# Fitting an antibody to an acidic loop on ribonuclease P protein

An exposed loop rich in aspartate poses a chemical problem. Its carboxylates are comfortable in water, so a binder that covers them must offer hydrogen bonds or positive charge in exchange. This site on the ribonuclease P protein component from Actinomycetota combines such a loop with nonpolar side chains and a stretch of open backbone.

Target sequence: MSLIGRLHYRRDFDNLRINGKKVKRGFLSVAFNPGDDFSDGVRVAFAIGRSVGGAVVRNRVKRRLREVFHQMINKQISIPSGDYLIRVFPGAENKSFTCLTQTLEKIVEDLRKDIGSRGY

Starting antibody Fv: VH: EVQLVESGGGLVQPGGSLRLSCAASGFTSSLSKAHWVRQAPGQGLEWVAYINANRGYTSYADSVKGRFTISADTSKNTAYLQMNSLRAEDTAVYYCARVTYLAGPYFYQKAIDYWGQGTLVTVSS VL: DIQMTQSPSSLSASVGDRVTITCRASQSNEYGFAWYQQKPGKAPKLLIYSATNLASGVPSRFSGSRSGTDFTLTISSLQPEDFATYYCQQSDSERRTITFGQGTKVEIK

Computed backbone of the complex, before any changes:
Amino acid sequence: MSLIGRLHYRRDFDNLRINGKKVKRGFLSVAFNPGDDFSDGVRVAFAIGRSVGGAVVRNRVKRRLREVFHQMINKQISIPSGDYLIRVFPGAENKSFTCLTQTLEKIVEDLRKDIGSRGY
Amino acid sequence: EVQLVESGGGLVQPGGSLRLSCAASGFTSSLSKAHWVRQAPGQGLEWVAYINANRGYTSYADSVKGRFTISADTSKNTAYLQMNSLRAEDTAVYYCARVTYLAGPYFYQKAIDYWGQGTLVTVSS
Amino acid sequence: DIQMTQSPSSLSASVGDRVTITCRASQSNEYGFAWYQQKPGKAPKLLIYSATNLASGVPSRFSGSRSGTDFTLTISSLQPEDFATYYCQQSDSERRTITFGQGTKVEIK
């Protein structure tokens, strides 16, 4: 509930899209921004085009990816605090939950390694 | 190896102005965010100002709003604090500070982990 | 606006004593809460972040805890090098501000 939030403001979305650190693995691309020095949570937004499917399909993919984030917390996978833009490419709608999980976990691992090698 | 170095402190009369600088070196990313924290002689710490240069916004403590301006030149890895209309109560050591990521159980957390040595500002007639 | 009440303002203790410093914060957000140590003539040093996590290189005799808006720093066995002033700190994400407690001076008898 309170651990994974949503992006609400256009300015944060635009900054994430323009200045975010990008990691792509297969059908997912994630832009990440640590954000301001005053927040410590994770906020997630999605960019899912109509090439992935209709509204019902896109909303289902969105819900499944949010569940992956929640399950990473349950596995005690430490997630870098900040803002995430998850761009979803065609094919994601047909992936198993395990495949979505493995893909997003690897992206988070890449982000952790980058942050762990330096400060801000 | 990583350093924050403040400069520009000194003696100034009430109503006067000073500009402090904070030069960053040894960090792998350019200085785009910075804090100023001050400490009056024999007193506690008081946060003063913050800048996020990449997002173009600033915040200030109520005690300095309208008188102080924080800015940054990311190409020079330097943050600045322009202090105008100085008062005796602004007398303090001024620290530049930077937040880093630190490991946590669910998220990497953020805290001020780097401080400069401080620069003394004395406001006296 | 944001208030932070740190107590006590000073204390004297002997080497080996258990020392407890309390800070009541206006928010119950342990992720934005930290403890700092400052020795005379030096910049502050991060001890505890996110209310309970030891910063790198901080001795294990230091610990932090939280109950609601009450935060506690404990030194389990005070050492001579622990003579210093201690500050709690809270972040306010809505206002984009930081507040420090007024400090606790720990003097070694």

Residues are numbered sequentially along each chain, not by an antibody convention. All structures and binding outcomes here were computed, and none was measured. Each trial modified the best design so far, called the parent.

## Trial 1: heavy-chain Thr28Asp

Heavy-chain Thr28Asp was predicted to be harmless. In CDR-H1, threonine had only grazed target Arg118, and aspartate brushed Gly116, Ser117 and Arg118 without forming a salt bridge. The starting design remained the parent.

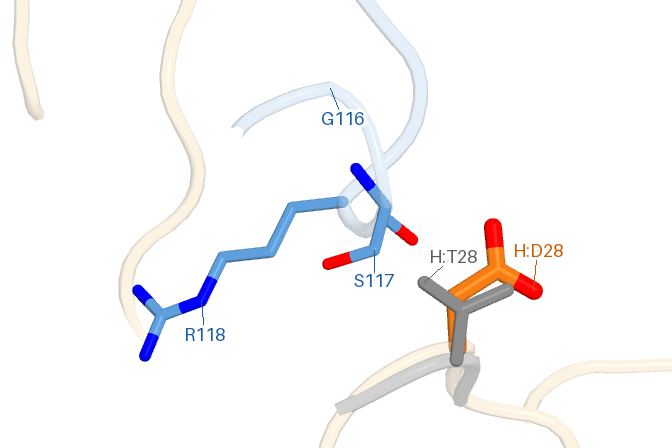
Heavy-chain Thr28Asp near target Gly116, Ser117 and Arg118, with the old binder laid onto the new pose (old side chain gray, new orange, target blue). Each close-up shows one of several predicted models, with close polar atoms joined by dashes; the description keeps to bonds found in a majority of the models.

## Trial 2: heavy-chain Tyr50Val

With heavy-chain Tyr50Val, the modelled interface deteriorated, and the mutation was dropped. This CDR-H2 tyrosine had hydrogen-bonded to target Asp36 and lain against Asp36, Asp37 and Phe38. The variant could not be placed reliably, but a short, branched, nonpolar side chain may be a poor neighbour for this acidic loop.

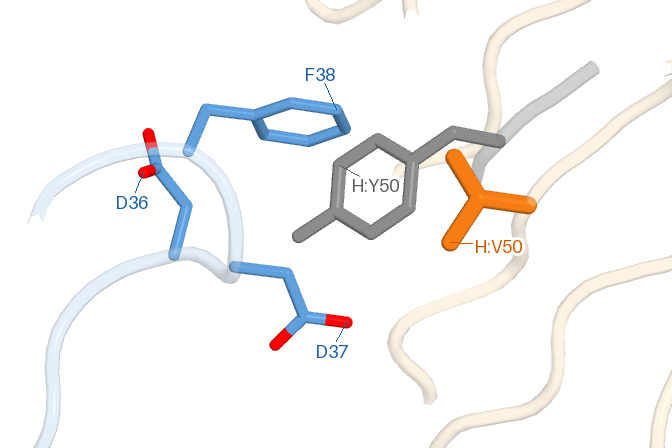
Heavy-chain Tyr50Val with target Asp36, Asp37 and Phe38.

## Trial 3: heavy-chain Phe27Leu and Lys33Val

Together, heavy-chain Phe27Leu and Lys33Val left predicted binding about the same, and neither was kept. Both sit in CDR-H1. Leucine reached target Gly119, where phenylalanine had made no steady contact. Valine gave up lysine's salt bridge to target Asp37 and hydrogen bond to the Gly35 backbone. New contacts from heavy-chain Arg55 to target Pro34, Gly35 and Asp36 may have compensated.

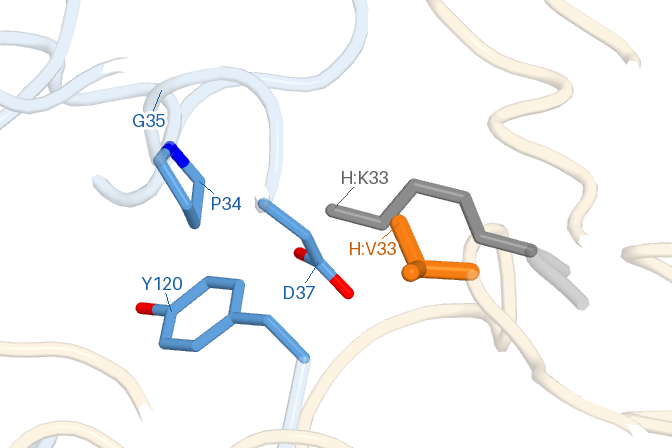
Heavy-chain Lys33Val with target Pro34, Gly35, Asp37 and Tyr120.

## Trial 4: heavy-chain His35Val and Arg55His

The pairing of heavy-chain His35Val and Arg55His was predicted to be harmful and was discarded. His35, in CDR-H1, had hydrogen-bonded to target Asp37 and touched Phe38, while Arg55, in CDR-H2, had formed a salt bridge with target Asp12. Valine cannot make that hydrogen bond, and histidine is mostly uncharged. No dependable pose emerged, and either mutation could have been responsible.

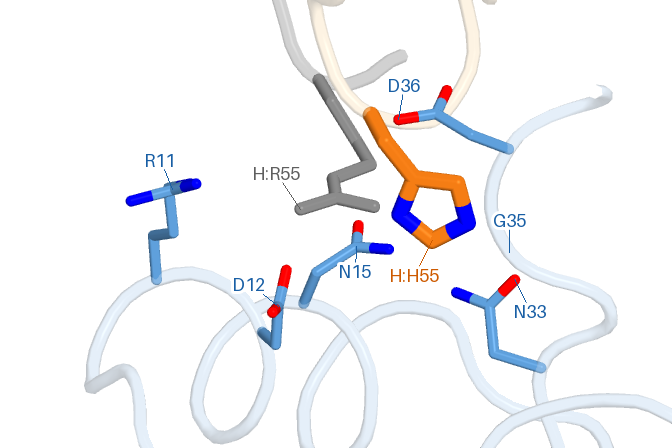
Heavy-chain Arg55His, laid onto the earlier design's pose, near target Arg11, Asp12 and Asn15.

## Trial 5: heavy-chain Tyr108Leu

Heavy-chain Tyr108Leu appeared harmless in the model, and the parent stayed. Like tyrosine, leucine at this CDR-H3 position rested against target Ser78, Pro80 and Arg112, and its backbone kept the hydrogen bonds to Ile79 and Ser81. Backbone pairing and some nonpolar bulk seemed sufficient.

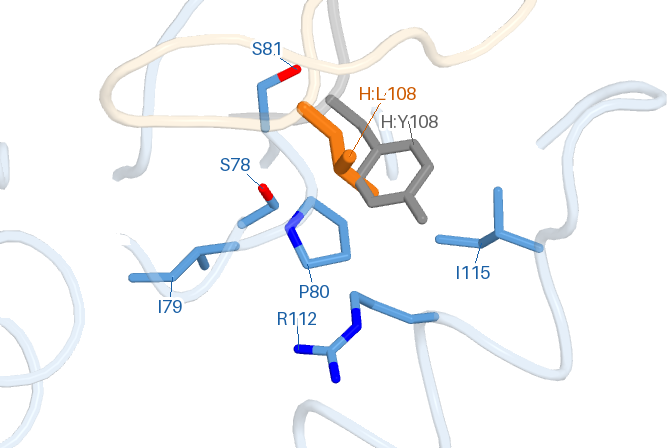
Heavy-chain Tyr108Leu with target Ser78, Ile79, Pro80, Ser81 and Arg112.

## Trial 6: heavy-chain Tyr50Val and Tyr101His

Combining heavy-chain Tyr50Val with Tyr101His made the modelled interface deteriorate, so both were dropped. Tyr101, in CDR-H3, had nestled among target Pro34, Ser81, Ile115 and Tyr120 and hydrogen-bonded to the Ser81 backbone. The variant's placement was uncertain. Because Tyr50Val had already been unfavorable alone, this said little about histidine.

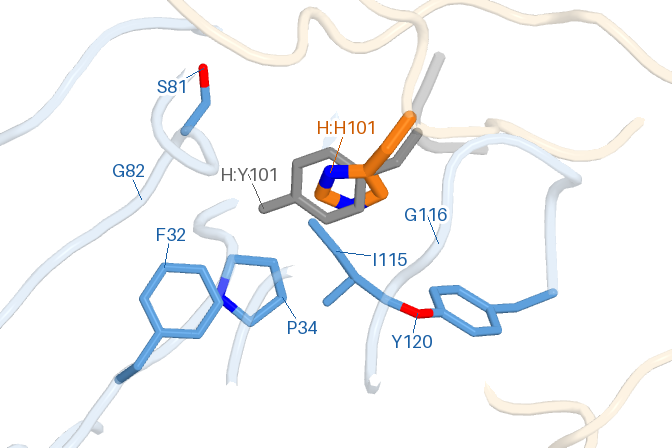
Heavy-chain Tyr101His with target Pro34, Ser81, Ile115 and Tyr120.

## Trial 7: light-chain Gly32Lys

Light-chain Gly32Lys improved the modelled interface by a large margin and gave a new parent. The CDR-L1 glycine had scarcely reached target Asp40. Lysine formed a salt bridge with it, lay along Ser39 and hydrogen-bonded to the Asp37 backbone. A long, positive side chain probably suited this loop because it could serve both carboxylates and backbone carbonyls. Elsewhere, heavy-chain Thr28 and Tyr114 gained hydrogen bonds to target Gly119, while heavy-chain Tyr101 lost hold of target Ser81.

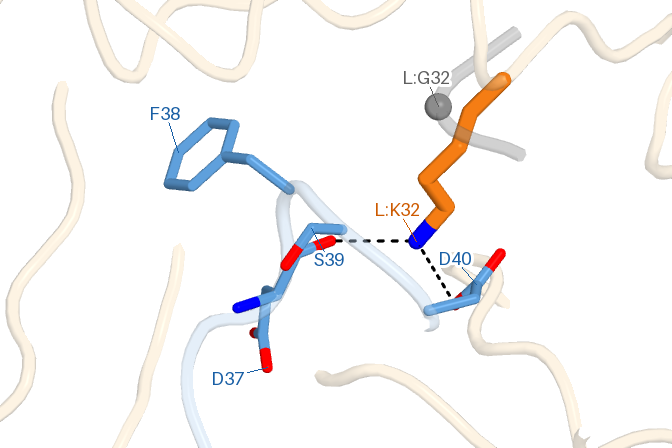
Light-chain Gly32Lys with target Asp37, Phe38, Ser39 and Asp40.

## Trial 8: heavy-chain Arg55Trp and Val99Ile

Heavy-chain Arg55Trp with Val99Ile was predicted to be harmful, and the pair was set aside. Tryptophan touched target Asn15 but forfeited arginine's salt bridge, which in this parent went to Asp83. Isoleucine, in CDR-H3, sat against target Asp37 as valine had, while heavy-chain Tyr50 lost its hydrogen bond to Asp36. Lost charge, added bulk or both could explain the decline.

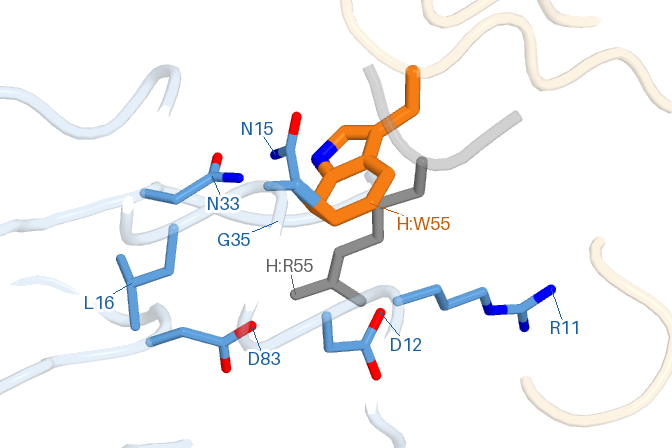
Heavy-chain Arg55Trp with target Asn15, Gly35 and Asp83.

## Trial 9: heavy-chain Leu31Ile

The modelled interface deteriorated with heavy-chain Leu31Ile, which was not retained. Neither side chain at this CDR-H1 position steadily touched the target, so direct contacts do not explain the result. The effect may have been indirect, since heavy-chain Tyr101 lost contact with target Tyr120, and light-chain Ser93 with target Phe38.

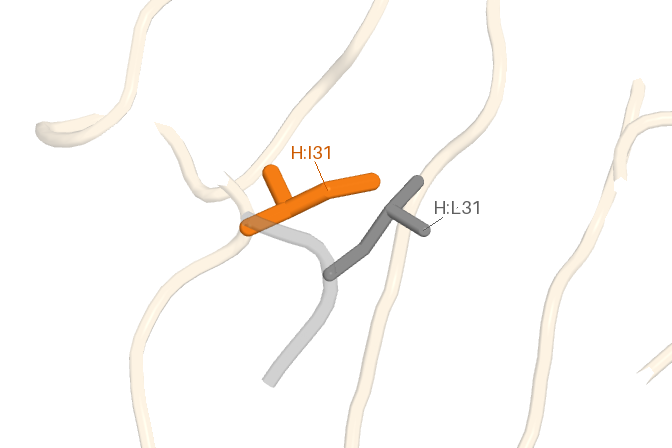
Heavy-chain Leu31Ile, with no target residue close enough to be drawn.

## Trial 10: heavy-chain Phe107Arg

Heavy-chain Phe107Arg was predicted to be harmless, leaving the parent in place. This CDR-H3 phenylalanine had occupied a nonpolar patch including target Leu3, Val42, Ile73 and Ile79, whereas arginine merely skimmed Ser78. Heavy-chain Tyr106 also lost its backbone bond to target Ile79. New contacts from heavy-chain Thr28 and Thr100 to the target's tail, Arg118 to Tyr120, may have offset these losses.

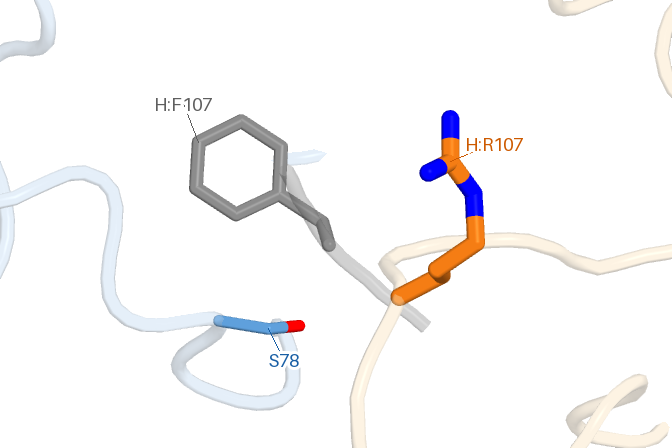
Heavy-chain Phe107Arg near target Ser78, with the old binder laid onto the new pose.

## Trial 11: heavy-chain Tyr101Gln and Tyr106Arg

Heavy-chain Tyr101Gln and Tyr106Arg were jointly predicted to be helpful, and this CDR-H3 variant became the parent. Glutamine left target Pro34 but stayed against Ile115 and Tyr120, and restored the hydrogen bond to the Ser81 backbone. Arginine lost tyrosine's contact with target Leu3 but kept the Ile73 contact and backbone pairing with Ile79. A flexible amide may reach Ser81 more easily, though neither mutation was tested alone.

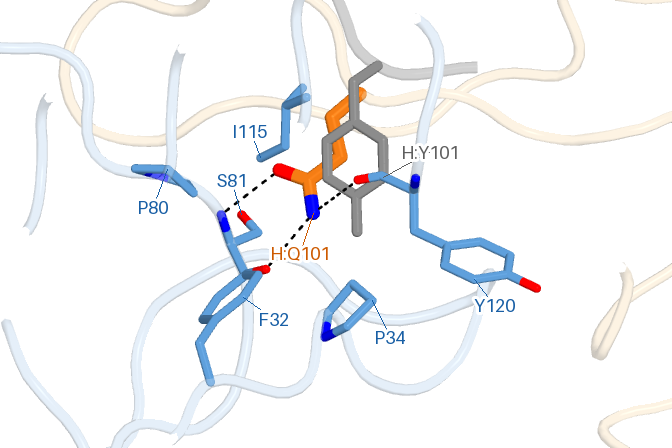
Heavy-chain Tyr101Gln with target Pro34, Ser81, Ile115 and Tyr120.

## Trial 12: heavy-chain Leu31Phe and Tyr50Asn

The modelled interface held roughly steady under heavy-chain Leu31Phe and Tyr50Asn, and neither was adopted. Position 31 still made no stable contact. Asparagine kept touching target Phe38 but lost tyrosine's hydrogen bonds to Asp36 and Asp37, so those bonds were apparently dispensable in this setting. Valine's earlier penalty may have reflected its branching or lack of polarity, although the parent differed.

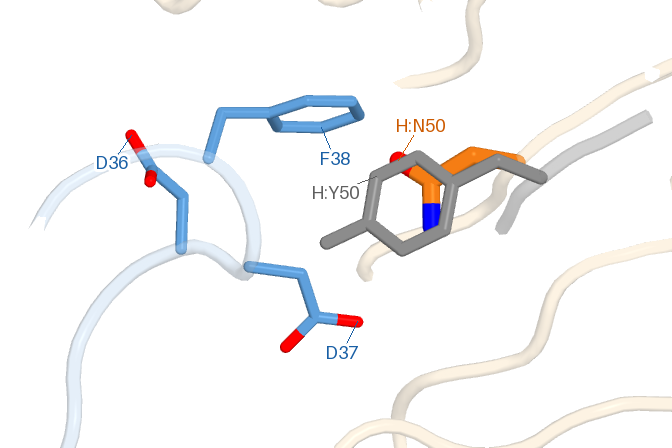
Heavy-chain Tyr50Asn with target Asp36, Asp37 and Phe38.

## Trial 13: heavy-chain Phe27Tyr

Heavy-chain Phe27Tyr made little predicted difference and was not carried forward. Phenylalanine had just grazed target Arg118, and tyrosine's added hydroxyl found no steady partner on the target.

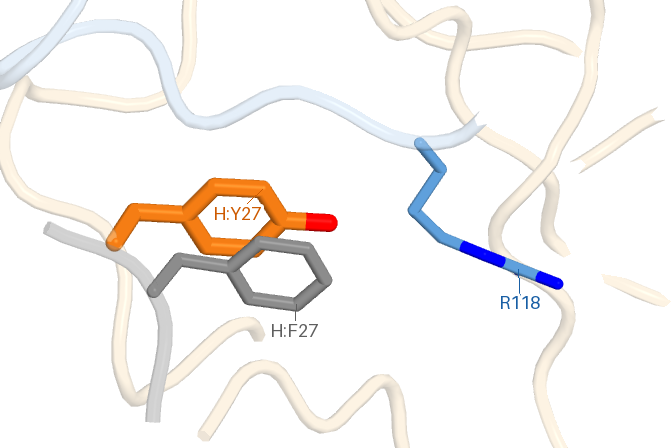
Heavy-chain Phe27Tyr near target Arg118.

## Trial 14: heavy-chain Val99His

With heavy-chain Val99His, the modelled interface deteriorated sharply, and the parent was kept. Histidine preserved valine's contact with target Asp37 and added a hydrogen bond to its backbone, but the surrounding network shifted. Heavy-chain Tyr50, Asn52 and Tyr57 gained bonds to Asp37, while heavy-chain His35 lost its own, Lys33 released target Gly35 and Tyr50 released Asp36. The larger ring probably crowded the loop, which would also fit the isoleucine result.

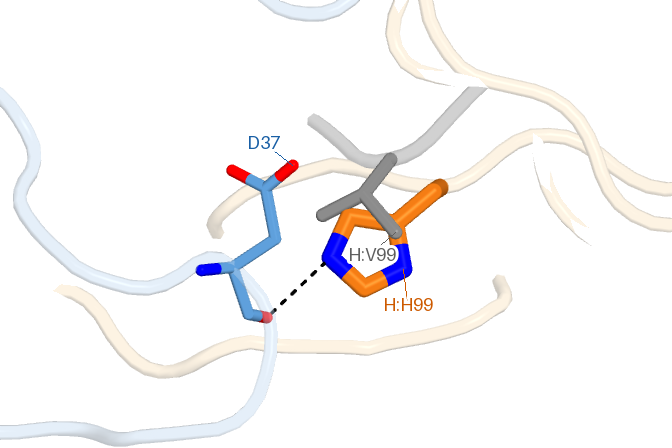
Heavy-chain Val99His with target Asp37.

## What this target wants

The best design came from trial 11 and carried light-chain Gly32Lys with heavy-chain Tyr101Gln and Tyr106Arg. Its predicted binding was far better than the start's, with moderate confidence in the modelled interface.

Final sequence: VH: EVQLVESGGGLVQPGGSLRLSCAASGFTSSLSKAHWVRQAPGQGLEWVAYINANRGYTSYADSVKGRFTISADTSKNTAYLQMNSLRAEDTAVYYCARVTQLAGPRFYQKAIDYWGQGTLVTVSS VL: DIQMTQSPSSLSASVGDRVTITCRASQSNEYKFAWYQQKPGKAPKLLIYSATNLASGVPSRFSGSRSGTDFTLTISSLQPEDFATYYCQQSDSERRTITFGQGTKVEIK

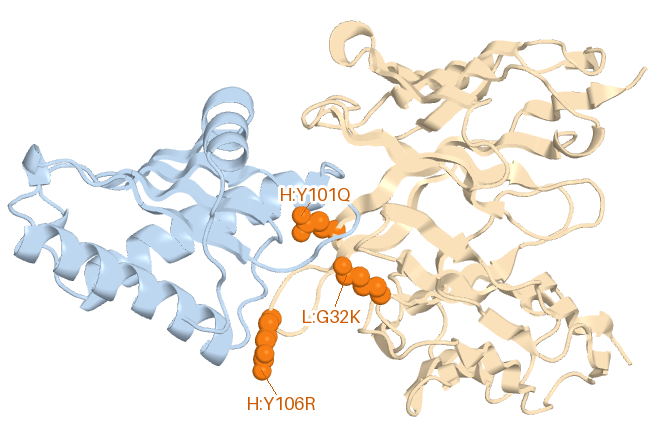
The final complex, with the target pale blue, the binder pale orange and side chains that differ from the start as orange spheres.

The predictions favor surrounding the target's Asp36 to Asp40 loop with positive charges and hydrogen-bond donors, supplied here by heavy-chain Lys33, His35, Tyr50 and Lys110 and light-chain Arg96. Lysine at light-chain 32 had the clearest support. In the final model it bonded to the target's Phe38 backbone instead of Asp40, so its reach and donor ability may matter more than one particular salt bridge.

Along target Ser78 to Ser81, the models favor CDR-H3 backbone hydrogen bonds, with glutamine at heavy-chain 101 alongside arginine at 106. Heavy-chain 108 accepted either tyrosine or leucine, and 107 did not require a ring.

The predictions also favor keeping heavy-chain 99 small and avoiding valine at heavy-chain 50 and isoleucine at 31. Heavy-chain His35 and Arg55 are safer retained, though they were only replaced in paired mutations. Above all, a new hydrogen bond to this loop seems worthwhile only if the side chain making it has room to fit.